# Tuning a nanobody against a Dongia PAS domain protein

The target was a PAS domain-containing protein from Dongia, possibly one domain of a larger chain.

Target sequence: MTAWADLSRSRSARVKALDAWWQSCAGDSLPDRADFDPSTFTPLLPFLLLSEVEQPFRLRYRLIGTAVRDVAGSNFAGRYLDEILPNSAEEEPWLDHYHTAYETARPLYGSCRIRTLSGGHTEYEFGIWPLGHRQGAHQDVAPIGAEAVRQFIGLEDYGDWRGRVRPLRDELADWQYALQAGAGATAPRLPR

The binder was a 118-residue nanobody, numbered here sequentially rather than by an antibody scheme.

Starting sequence: QVQLQESGGGLVQPGGSLRLSCAASGSILSRSPQGWYRQVPGKERELVATISSSGFTYFADSARGRFTISRGNAKNTVYLQMNNLKPEDTAVYYCWSSKYKRRLEKTWGQGTQVTVSS

The target's site centred on a helical face carrying D96, H99, T100, E103 and T104. Around it lay A3, W4, A5 and R106 on one flank, and F57, R58, D82 and L95 on the other. All structures and binding changes were computed, and none was measured in the lab.

## CDR3 and CDR1

The first mutant, K106Y in CDR3, was predicted to be inconsequential. The binder's lysine had formed a salt bridge with target E103, and tyrosine both hydrogen-bonded to that glutamate and lay against it. One polar contact apparently stood in for another, and the starting design remained the baseline.

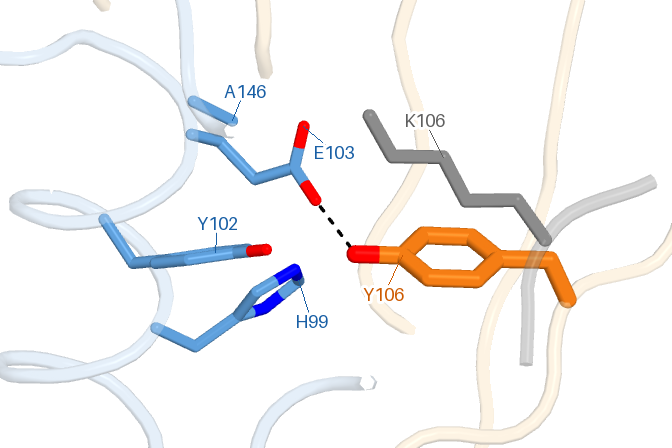
K106Y near target H99, Y102 and E103, with the old side chain gray, the new one orange and target residues blue. In every panel, a dashed line is a polar contact in that particular model; the description keeps to bonds found in a majority of the models.

Predicted binding after R102Y/L104M/K106L fell sharply, and the model could no longer place the binder reliably. Binder R102 had rested against target R58, L104 against target F57 and H99, and K106 had paired with target E103. Leucine cannot make that salt bridge, but any of the three substitutions could have been responsible.

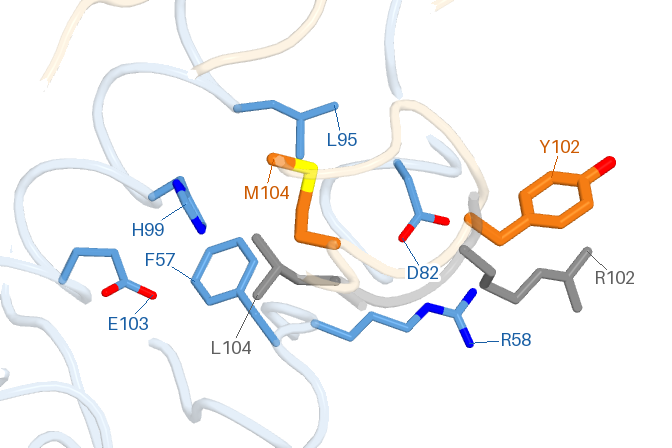
L104M and R102Y beside target F57, R58, D82 and H99.

In the R31S/R102H mutant, modelled binding was about as strong as in the baseline. Serine in CDR1 gave up most of the arginine's contact with target E90. Histidine eased the like-charge pairing with target R58 and made a backbone hydrogen bond to it. A loss and a gain may have cancelled, and neither substitution was kept.

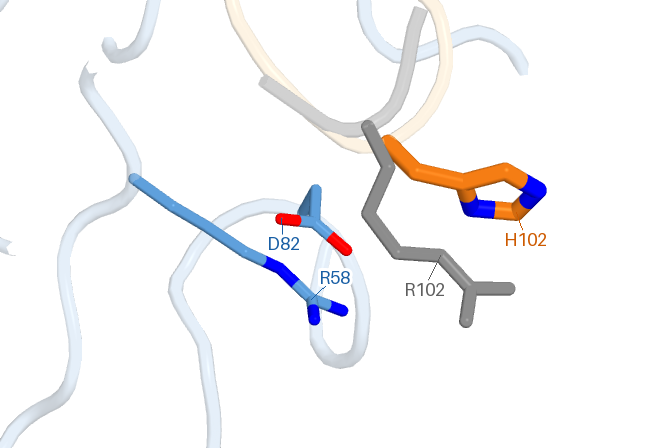
R102H near target R58 and D82.

## CDR2 and the neighbouring loops

P33Y/F56Y/R103L was predicted to be highly detrimental, leaving no dependable complex. Binder P33 had touched target H99, F56 had nestled among target A3, W4, T100 and L108, and R103 had formed a salt bridge with target E54. The mutant added bulk, a hydroxyl and a change of charge at once, so the cause could not be singled out.

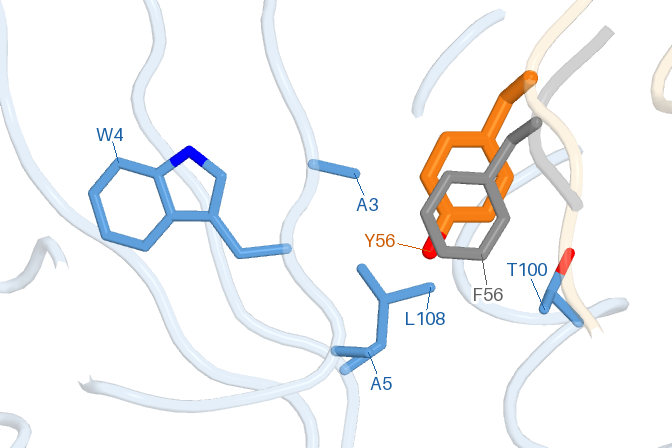
F56Y among target A3, W4, T100 and L108.

Expected binding after S54D dropped steeply, and no convincing docked arrangement remained. The CDR2 serine had only grazed target D96, but even a light contact restricts what can go there. Aspartate probably brought two negative charges too close together.

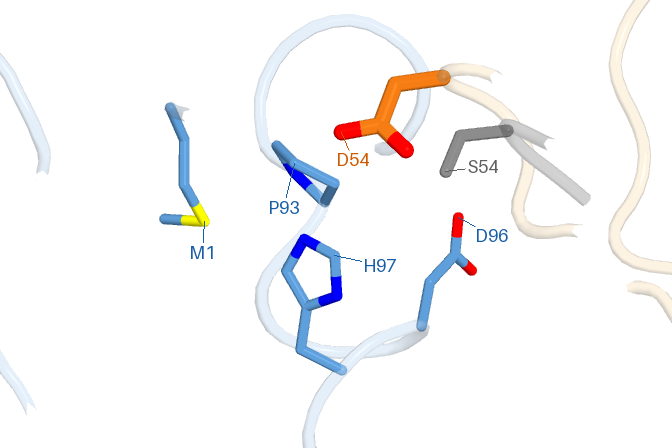
S54D near target P93, D96 and H97.

The F56I/Y58V mutant was modelled to bind about as well as the baseline and was set aside. Of the phenylalanine's partners, isoleucine retained only target A3, while valine held target T104 but lost target R106. With both rings gone at no clear cost, this flank seemed not to need aromatic side chains.

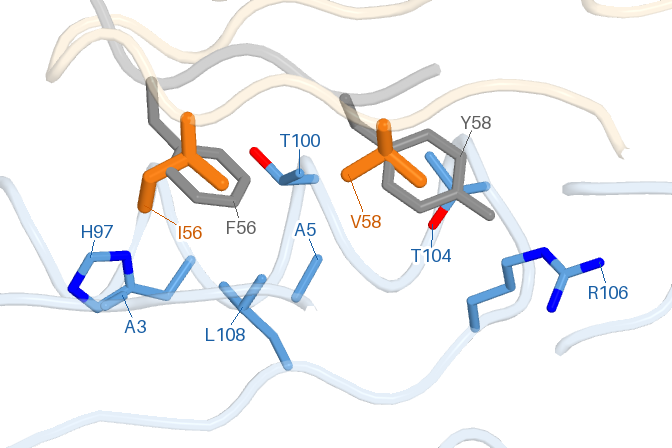
F56I and Y58V facing target A3, T100, T104 and R106.

S52A/Y100F came out as detrimental in the prediction. Each substitution removed a hydroxyl: binder S52 had hydrogen-bonded to target D96, and binder Y100 to target D82. Phenylalanine still sat against target F57, D82, A89 and L95, which suggested that one or both hydrogen bonds mattered beyond the packing.

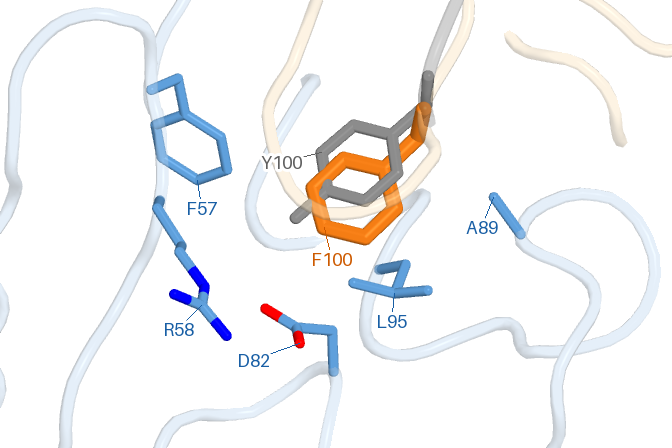
Y100F among target F57, D82, A89 and L95.

Computed binding after Y58E was greatly reduced, with no reliable placement of the nanobody. The tyrosine had covered target T104 and R106. Glutamate might look like a good partner for that arginine, but burying a charge is costly. Given that valine had been tolerated, the position more likely needed nonpolar surface.

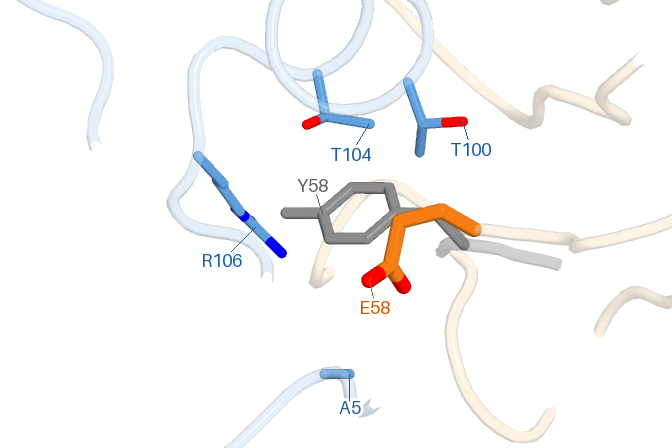
Y58E near target A5, T100, T104 and R106.

In the S52K/Y100M mutant, predicted binding was far weaker than in the baseline, and the binding geometry became uncertain. Lysine could in principle pair with target D96, but it may have been too long for the serine's space. Methionine lacked both the tyrosine's ring and its hydroxyl for target D82. Either substitution could explain the loss.

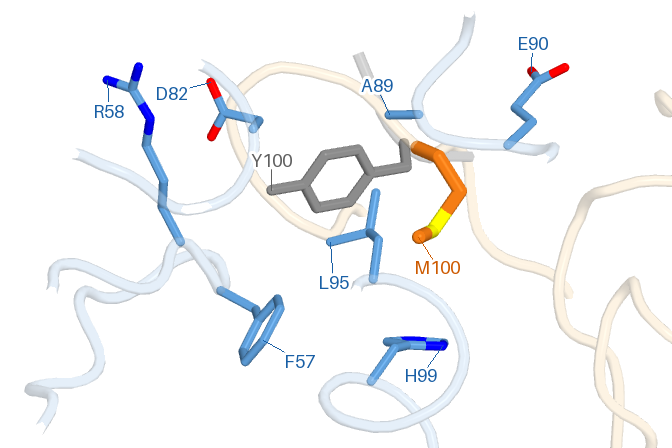
Y100M, laid onto the baseline's pose, near target F57, D82, A89 and L95.

## CDR1 over the helical face

P33V was predicted to be highly beneficial and became the new baseline. Proline had touched only target H99, whereas valine also reached target E103. CDR2 gained contacts too: T50 met target T104, S52 met target T100, and S54 made a backbone hydrogen bond to target D96.

In CDR3, R102 left target R58, and R103 lost its bonds to target E54 and P56. Replacing the rigid proline may have let the nanobody settle more closely onto the helix, outweighing those losses.

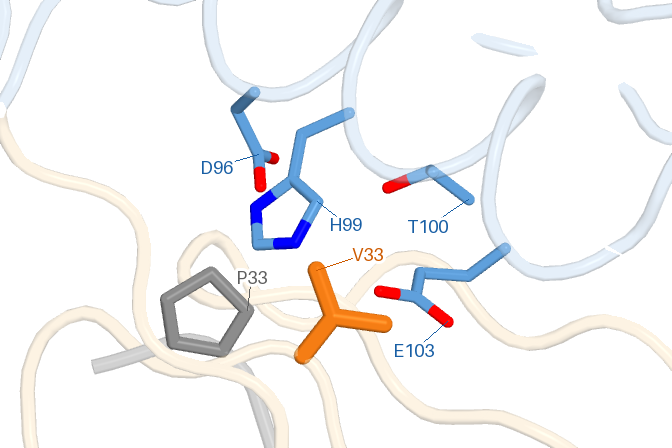
P33V facing target D96, H99, T100 and E103.

Modelled binding after V33T/S54L was much poorer than in this new baseline. Threonine, similar to valine in shape but polar, hydrogen-bonded to target H99 and lost contact with target E103. Leucine lay against target P93 and D96 but gave up the serine's hydrogen bonds to D96. Binder T50 and S52 also lost their new packing. The helix seemed to favour the original arrangement of nonpolar and polar groups, though the two effects could not be separated.

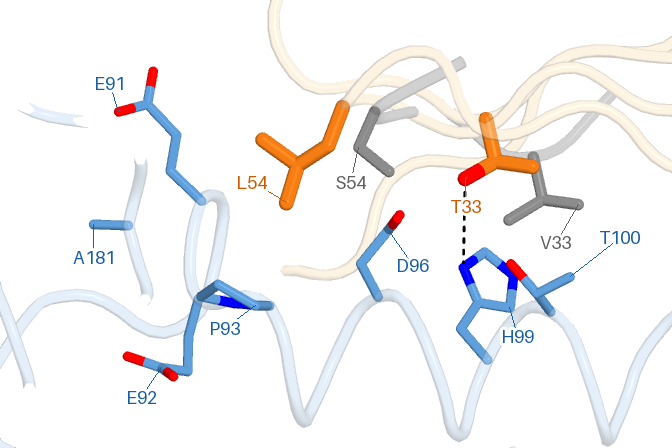
V33T and S54L near target P93, D96, H99 and T100.

## The flanks and rim of the site

The F56I/Y58I/L104I mutant was predicted to bind more strongly than the baseline, and all three substitutions were carried forward. Binder I56 touched only target A3, while I58 kept target T104 and R106 and added A5. In CDR3, I104 added target H99 to the leucine's contacts with target F57 and Y102. Branched aliphatic side chains may have fitted these surfaces better, but no mutant isolated their contributions.

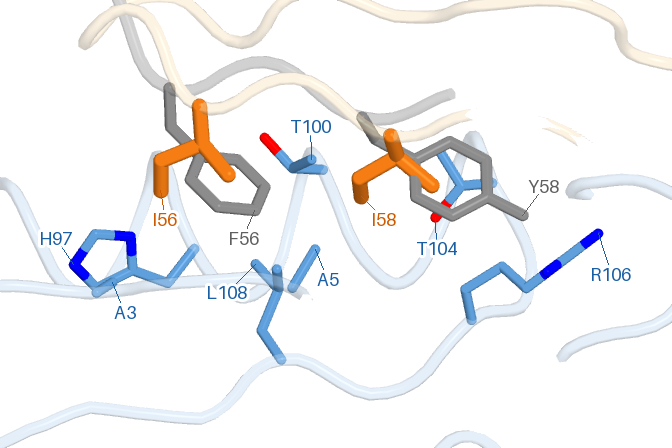
F56I and Y58I facing target A3, A5, T104 and R106.

V33F/I104F/K106R was computed to be highly detrimental, although many contacts survived. Binder F33 touched the same target residues as valine, F104 traded target Y102 for P56, and the new arginine kept the salt bridge to target E103. Elsewhere a few contacts formed, while binder S54 lost its backbone hydrogen bond to target D96. The larger rings may have disturbed the fit, but the contacts did not account for so large a drop.

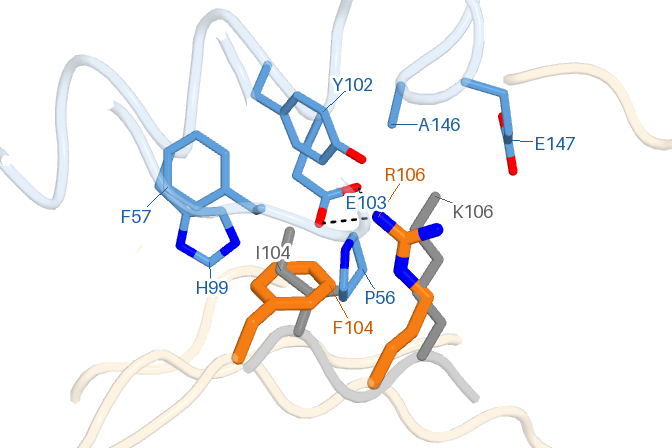
I104F and K106R near target P56, F57, H99, Y102 and E103.

Predicted binding after S53I/R102G improved, and this mutant became the baseline. Binder I53 kept the serine's packing and backbone hydrogen bond with target D96, a bond that needs no side-chain hydroxyl. Binder R102 had no consistent partner by then, and glycine merely brushed target F57. Binder I58 lost touch with target R106. These contacts offered no clear reason for the gain.

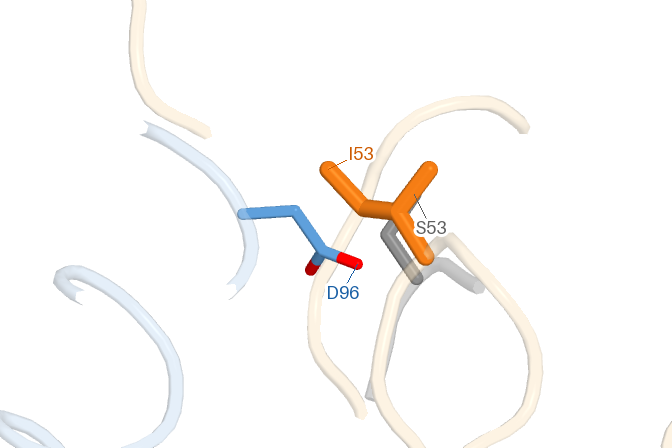
S53I beside target D96.

In the R31K/K106R mutant, expected binding roughly matched the baseline, which was retained. Binder R31 had held target E90 through a salt bridge and a hydrogen bond to its backbone, whereas lysine hardly reached it. Arginine at binder position 106 bridged target E147 as well as E103, perhaps offsetting that loss.

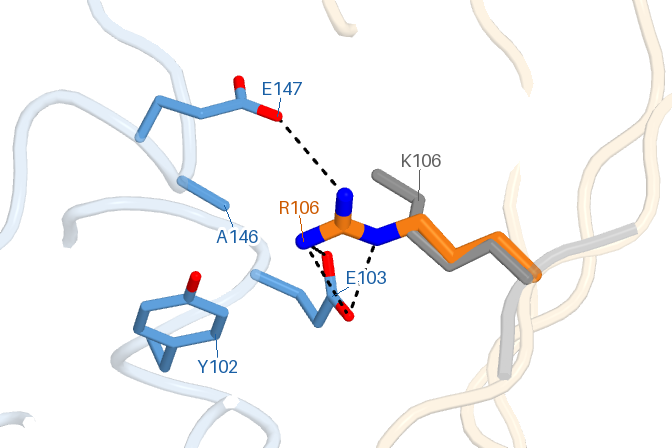
K106R near target Y102, E103 and E147.

## What the target wants from a binder

The best design carried P33V/S53I/F56I/Y58I/R102G/L104I. Its interface was modelled with confidence, and it was predicted to bind far better than the starting nanobody.

Final sequence: QVQLQESGGGLVQPGGSLRLSCAASGSILSRSVQGWYRQVPGKERELVATISISGITIFADSARGRFTISRGNAKNTVYLQMNNLKPEDTAVYYCWSSKYKGRIEKTWGQGTQVTVSS

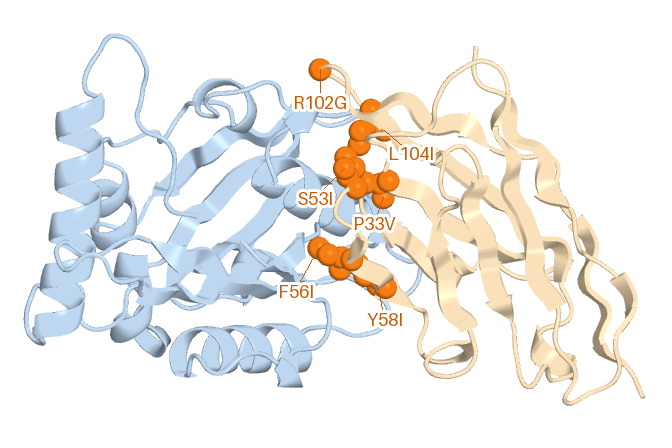
The final complex, with the target pale blue, the binder pale orange and the side chains that differ from the start as orange spheres.

The predictions favoured compact nonpolar side chains on and beside the target's helix. The clearest case was binder V33 over target H99, the only gain traced to a single substitution. Isoleucines at binder positions 56 and 58 suited the target's A3, A5 and T104 flank, and one at 104 suited target F57, H99 and Y102.

They also favoured keeping polar partners for the target's acidic residues: binder S52 and S54 for D96, Y100 for D82, and a salt bridge or hydrogen bond from position 106 to E103. Binder positions 31, 53 and 102 appeared more permissive.

The clearest things to avoid were acidic side chains at binder positions 54 and 58, each strongly disfavoured on its own. Aromatic rings at 33 and replacements for S52 or Y100 also accompanied predicted losses, though only in combination with other substitutions.